# Shaping a nanobody against Dps

The target, from the bacterial DNA starvation/stationary phase protection protein Dps: MFDTRNDLPANVRTQVIELLNARLADAIDLGTQTKHAHWNVKGPNFIALHELFDQVAEHLEDHIDTIAERVTALGGTARGTLAAVARATTLRARCTPKHERRGSAHR

The starting nanobody: QVQLVESGGGLVQAGGSLRLSCAASGFTFSIDIMAWYRQAPGKEREWVAAISPLGDLTKYADSVKGRFTISRDNAKNTVYLQMNSLKPEDTAVYYCYVIIYGDYWGQGTQVTVSA

Computed backbone of the complex, before any changes:
């Protein structure tokens, strides 16, 4: 299909780099949220859930690497630091879980 | 606000099938791990099945393996549970659950399997 990144006009390369870095931020954020769930799922009796969370996290790590390598192959800088991710992630729009409930709801 | 609405429950004879649906809103459905839980009268809620954000990885409780199939349609923000070869022991209220975003449960749908 399209085979070399260096053949693109510079303005197109810049646009592709921006899109890839936005997706990189989302993937990194999702990876940390998946690990957070993995650490906080209750009870060793839920081994299948722990395995699922690990498998999802591994798939995300591969996806993260693929995106970052595409950015650098185009001559960009992969922006994967915590501060850069926090500024760029679109997952910020999601609500944090609410825990102002009374009764049997979990925290 | 997160909303999870389960449907598709009912009364069915042992050996029968049902398909449950859970319509979700108020969070980014396509990035979350979704699960089904069930609760029989007088018992604690137990995990039944879970599915990865892309739908390519699934896990099941041993008691339902080979009989139940979890799936999702991210374009419709819906998770499904296909329940085949139902047994009286499957009688419970079935709940949809959101794992990554937070600790949110649906209202549940009753499944009753008669002998």
């Amino acid at each position: 299909m399209f085979d070399t990144r260096n053949d693109l006009p510079a303005n197109v390369r810049t646009q592709v780099i921006e899109l890839l870095n936005a997706r990189l931020a989302d993937a990194i954020d999702l990876g940390t949220q998946t690990k957070h769930a993995h650490w906080n799922v209750k009870g060793p009796n839920f081994i299948a859930l722990h395995e699922l969370f690990d498998q999802v996290a591994e798939h995300l790590e591969d996806h993260i690497d693929t995106i970052a390598e595409r950015v650098t192959a185009l001559g960009g800088t992969a922006r994967g630091t915590l501060a850069a991710v926090a500024r760029a992630t679109t997952l910020r729009a999601r609500c944090t879980p609410k825990h102002e409930r009374r009764g049997s709801a979990h925290r | 606000q997160v909303q999870l609405v389960e449907s598709g429950g009912g009364l069915v004879q042992a050996g029968g099938s049902l398909r449950l649906s859970c319509a979700a809103s108020g969070f980014t459905f396509s990035i979350d791990i979704m699960a089904w839980y069930r609760q029989a009268p007088g018992k604690e809620r137990e995990w039944v099945a879970a599915i990865s954000p892309l739908g390519d990885l699934t896990k099941y409780a041993d008691s339902v393996k080979g009989r139940f199939t979890i799936s999702r349609d991210n374009a419709k923000n819906t998770v499904y549970l296909q329940m085949n070869s139902l047994k009286p022991e499957d009688t419970a209220v079935y709940y949809c659950y959101v794992i990554i975003y937070g600790d949110y449960w649906g209202q549940g749908t009753q499944v009753t399997v008669s002998a």

The site on Dps is mostly helical, mixing hydrophobic residues (L30, L49, L52, F53, V56, L91) with polar and charged ones (D29, Q33, H36, R94). Numbering is sequential along each chain, and CDR1 to CDR3 are the nanobody's binding loops.

All structures and binding outcomes here are computed, not measured. Each round makes substitutions in the baseline, the best nanobody so far, and only improvements carry forward.

## Round 1

Is complex formation favoured or disfavoured by L57N with K59N?

Prediction: Disfavoured. CDR2 trades a hydrophobic side chain and a positive charge for small amides. Neither this variant nor the start docks reliably, so contacts cannot explain the result.

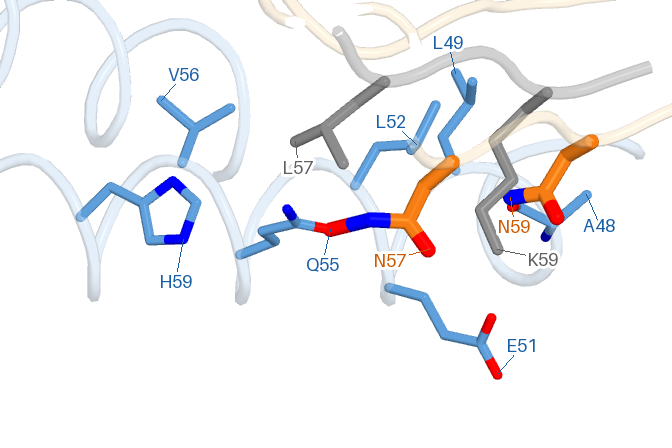
L57N and K59N near target E51, L52 and Q55, with old side chains gray, new ones orange and target residues blue. In every panel, a dashed line is a polar contact in that particular model; only those that persist from model to model count as bonds in the text.

## Round 2

L57F: keep or toss, binding-wise?

Prediction: Either; binding is about the same. The CDR2 phenylalanine rests against target Q55 without evident benefit, so L57 stays.

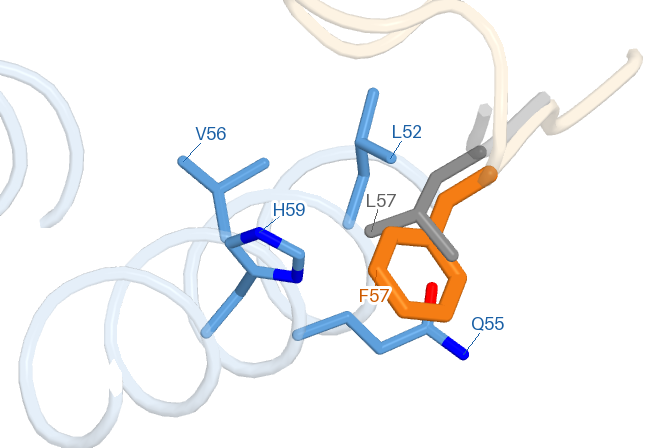
L57F beside target L52, Q55, V56 and H59.

## Round 3

For binding, is P53K an improvement or a regression over the baseline?

Prediction: A regression. No dependable binding arrangement emerges. The rigid proline may shape CDR2 in a way that flexible lysine cannot.

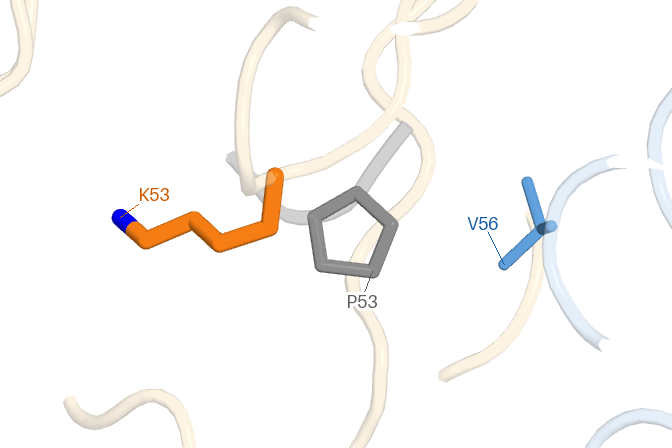
P53K near target V56.

## Round 4

Will the target be bound less tightly after G26R and I99Y?

Prediction: No, far more tightly. The nanobody now has a defined position, with Y99 in CDR3 against target H36, A37 and V41. R26 in CDR1 makes no lasting contact, so the broad tyrosine ring is the likelier contributor, though it is not tested alone. Both substitutions enter the baseline.

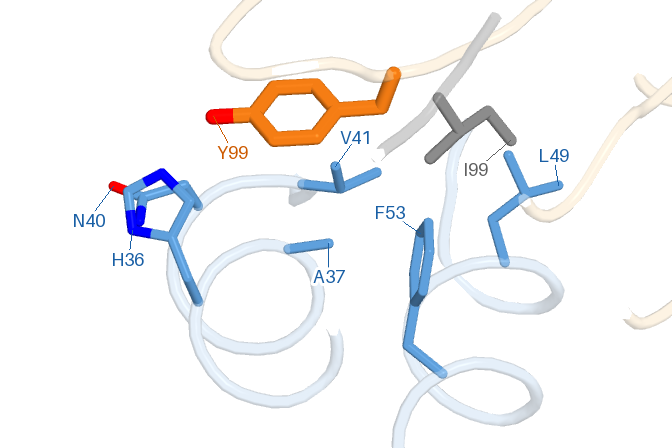
I99Y among target H36, A37, V41 and F53.

## Round 5

Do T28W and K59I together favour or disfavour complex formation?

Prediction: They strongly disfavour it. In the baseline, T28 in CDR1 grazes target R94, while K59 in CDR2 lies against target A48 and L52 and forms a salt bridge with E51. The variant cannot be placed reliably, and neither substitution can be blamed individually.

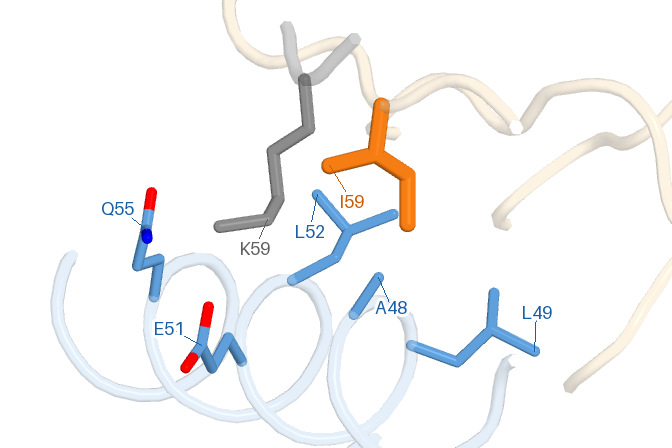
K59I near target A48, E51 and L52.

## Round 6

I33F, L57F and Y104R: keep or toss?

Prediction: Toss; binding is far worse. Beforehand, I33 in CDR1 nestles against target L52, F53 and V56, binder L57 meets target L52, Q55, V56 and H59, and Y104 in CDR3 brushes target P97. Afterwards, docking is uncertain. Bulkier rings may crowd the hydrophobic patch, though the new charge could also matter.

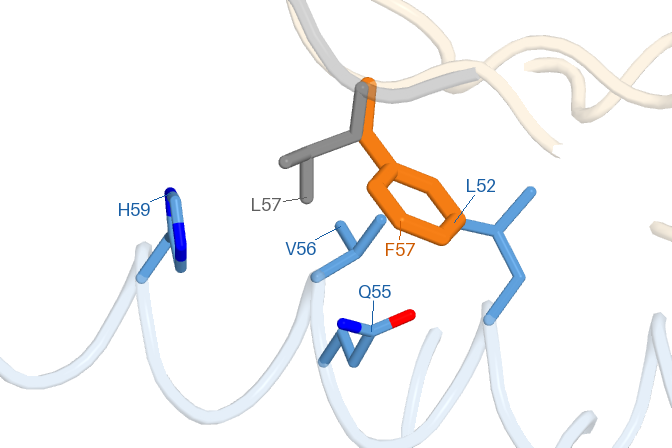
L57F laid onto the earlier pose, beside target L52, Q55, V56 and H59.

## Round 7

Is the D32Y, K59I, I100F variant an improvement or a regression in binding?

Prediction: An improvement. In CDR1, D32 has no stable partner, whereas Y32 lies against target L30 and Q33 and hydrogen-bonds to Q33. Binder I59 gives up the salt bridge to target E51 but adds L49. In CDR3, F100 keeps target C95 and reaches L91.

The nanobody shifts, bringing its Y101 onto target D29 and its Y99 onto Q33, while its Y37 leaves target N45. Burying more hydrophobic surface plausibly helps. All three substitutions carry forward and share the credit.

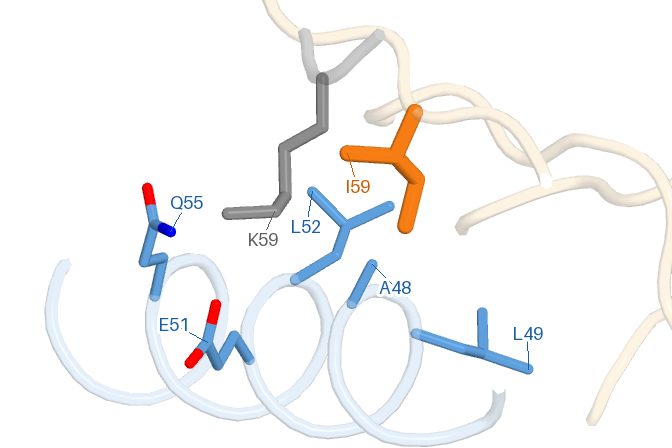
K59I beside target A48, L49, E51 and L52.

## Round 8

Will the target be bound less tightly after R26S, I33P and I51V?

Prediction: Yes, far less tightly. Binder positions 26 and 51 only skim the target, before and after. P33 keeps target F53 but loses L52 and V56 as the nanobody shifts, suggesting that proline covers this patch poorly or distorts CDR1.

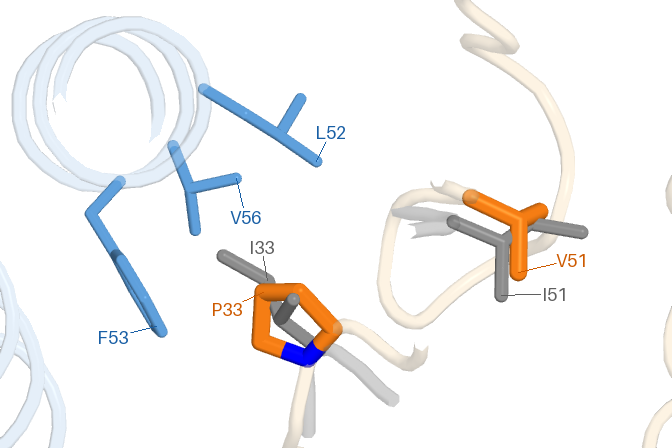
I33P and I51V near target L52, F53 and V56.

## Round 9

Is complex formation favoured or disfavoured by I51D, S52L and Y99V?

Prediction: Strongly disfavoured. The nanobody sits differently. Its V99 meets target F53 instead of Q33, H36 and A37, losing a hydrogen bond to H36. In CDR2, D51 holds no contact, while the new leucine reaches target L30, V56 and L60. New contacts need not mean a better complex.

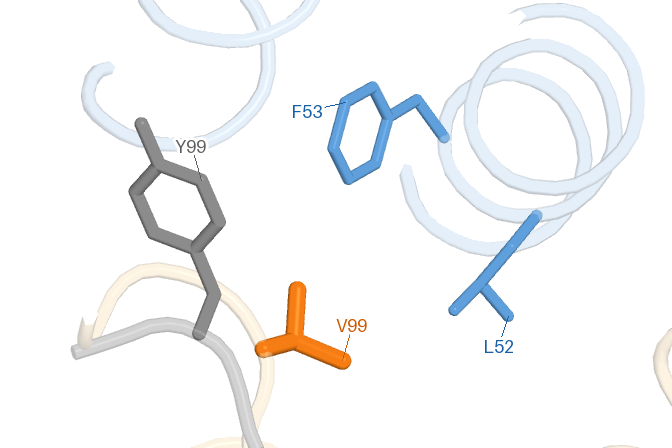
Y99V near target L52 and F53, with the old binder laid onto the new pose.

## Round 10

R26M: keep or toss, binding-wise?

Prediction: Either; binding is essentially unaffected. Arginine only brushes target R94 and C95, and methionine finds no steady partner, suggesting a peripheral position. R26 stays.

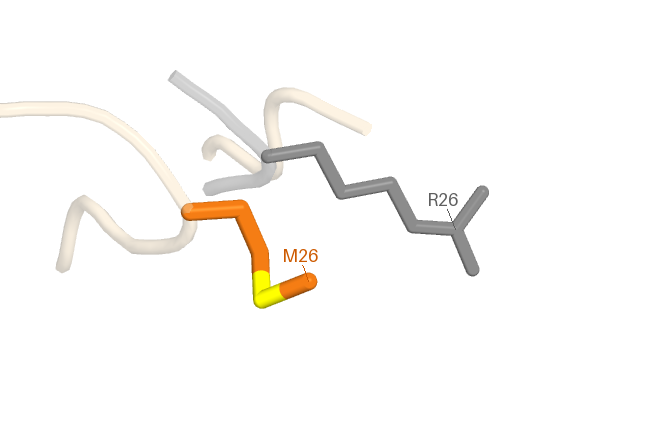
R26M, with no target residue close enough to draw.

## Round 11

For binding, is the I59K, Y99P, F100S variant an improvement or a regression?

Prediction: A regression. Binder K59 regains its salt bridge to target E51 but loses L49 and L52. P99 meets only target F53, and S100 trades target L91 and C95 for Q33. The restored charge pair apparently cannot offset the loss of two rings and their packing.

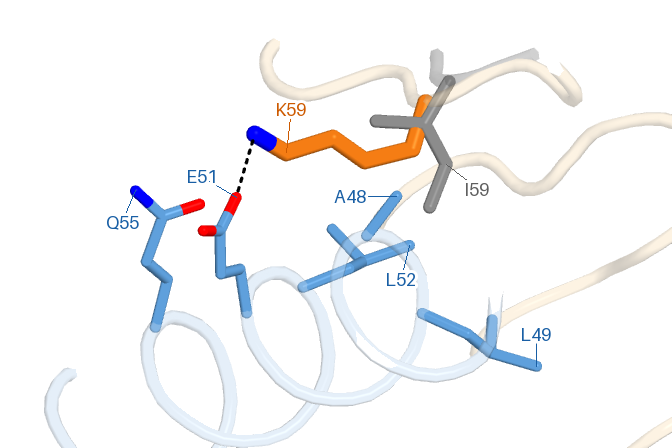
I59K near target A48, L49, E51 and L52.

## Round 12

Will the target be bound less tightly after Y32W and I33N?

Prediction: Yes, much less tightly. In a shifted pose, binder W32 loses target L30 and Q33 and merely grazes C95, while binder N33 retains only target F53. Tryptophan lacks tyrosine's hydroxyl, and asparagine brings polarity to a hydrophobic patch; either could contribute.

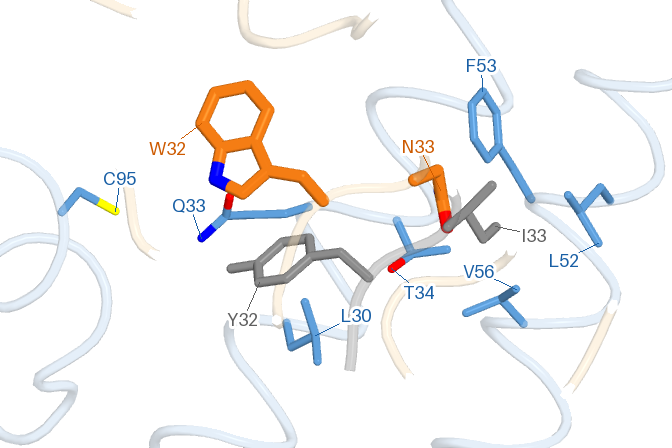
Y32W and I33N among target L30, Q33, L52, F53 and V56.

## Round 13

Does Y101L favour or disfavour complex formation?

Prediction: It strongly disfavours it. Y101 in CDR3 lies against target D29, Q33, L91 and R92, hydrogen-bonding to D29, Q33 and the R92 backbone. Leucine manages only a backbone bond with R92, and the nanobody shifts. This partly polar spot appears to need both a ring and a hydrogen-bonding group.

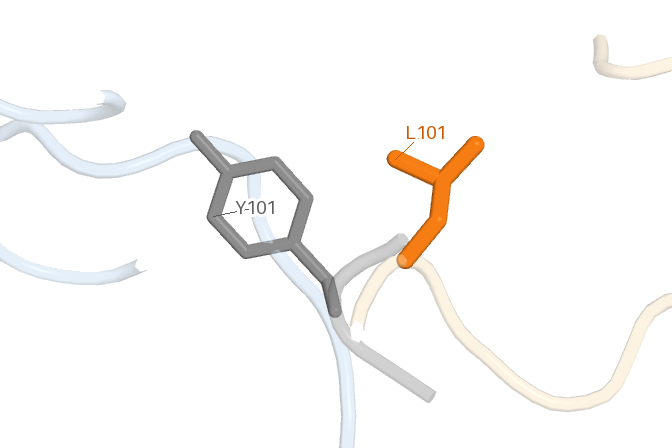
Y101L, with the old binder laid onto the new pose and no target residue near enough to draw.

## Round 14

I51V: keep or toss?

Prediction: Either; binding is on par. Both side chains just skim target L52, and I51 stays. This points to I33P as the likelier culprit in round 8.

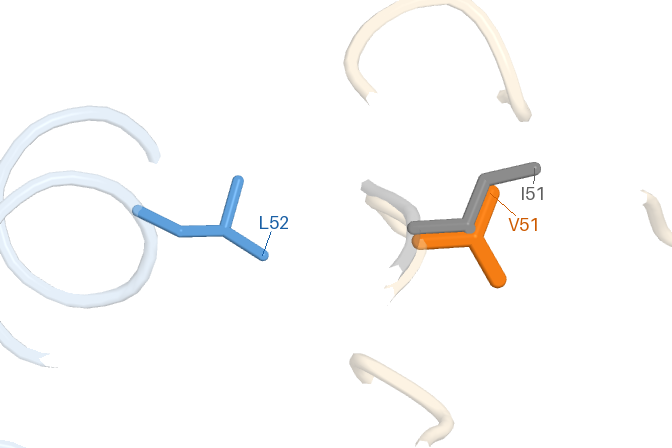
I51V beside target L52.

## Round 15

For binding, is Y99L an improvement or a regression over the baseline?

Prediction: A large regression. Tyrosine spans target Q33, H36 and A37 and hydrogen-bonds to H36; with leucine, no reliable placement remains. Hydrophobicity alone seems insufficient here, consistent with the designs carrying isoleucine, valine or proline.

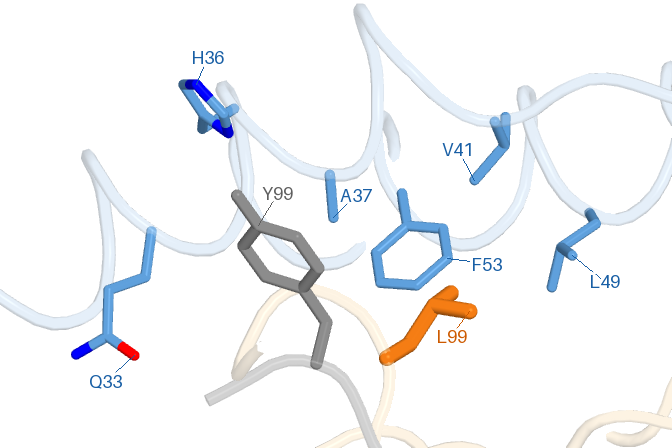
Y99L laid onto the earlier pose, near target Q33, H36 and A37.

## Round 16

Will the target be bound less tightly after T28W?

Prediction: No, more tightly. Threonine's hydrogen bond to target R94 gives way to packing against L91 and R94. The broad indole probably suits both leucine and arginine's long side chain. W28 joins the baseline, which now holds both substitutions rejected in round 5, so their effect appears to depend on the surrounding residues.

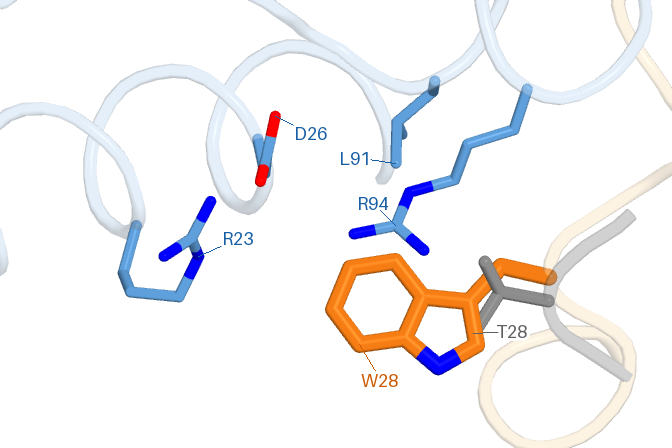
T28W near target R23, D26, L91 and R94.

## Round 17

Is complex formation favoured or disfavoured by F27D with Y101E?

Prediction: Strongly disfavoured. F27 in CDR1 only grazes target R94, but Y101 engages target D29, Q33 and R92. Neither replacement holds a contact. Target D29 may repel the glutamate, and losing F27 may unsettle CDR1.

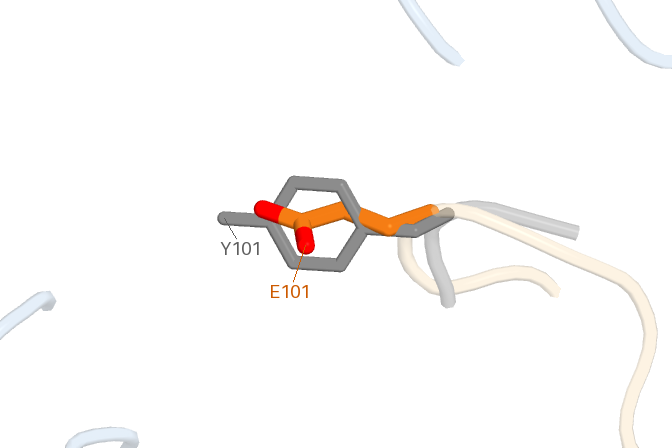
Y101E, with the old binder laid onto the new pose and no target residue within drawing range.

## Round 18

S52T: keep or toss, binding-wise?

Prediction: Keep; binding improves. The CDR2 serine only brushes target L52 and V56, whereas threonine settles against L52, plausibly through its extra methyl group. Framework Y37 gains target L49, and framework E44 and E46 gain target P44. Binder P53 and I59 lose target V56 and L49, respectively. T52 carries forward.

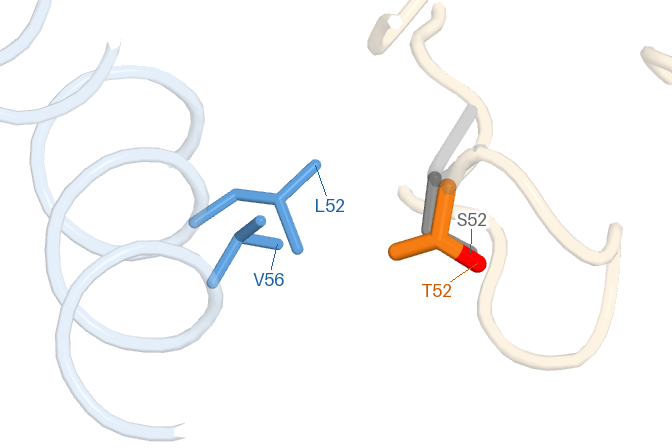
S52T beside target L52 and V56.

## What Dps wants from a binder

The best design combines G26R, T28W, D32Y, S52T, K59I, I99Y and I100F. It is predicted to bind far better than the start, with a confidently modelled interface.

Its sequence: QVQLVESGGGLVQAGGSLRLSCAASRFWFSIYIMAWYRQAPGKEREWVAAITPLGDLTIYADSVKGRFTISRDNAKNTVYLQMNSLKPEDTAVYYCYVYFYGDYWGQGTQVTVSA

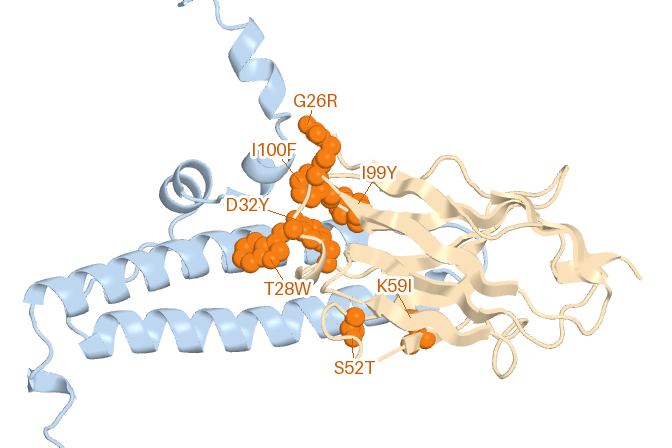
The final complex, with the target pale blue, the binder pale orange and side chains that differ from the start as orange spheres.

The predictions favour tyrosines at binder positions 32, 99 and 101, pairing ring packing with hydrogen bonds to target D29, Q33 and H36. The evidence is firmest for Y99 and Y101, each tested alone.

Elsewhere they favour hydrophobic coverage. Binder W28 and F100 set large rings around target L91, R94 and C95. Binder I33, T52, L57 and I59 gather smaller side chains around target L52, while framework Y37 and W47 cover target L49. Binder positions 26 and 51 tolerate methionine and valine, respectively.

The predictions disfavour leucine at binder positions 99 and 101, and lysine at 53 in the starting design. Less certainly, because other substitutions accompany them, they argue against replacing I33, enlarging Y32 or placing acidic residues at 27, 51 or 101.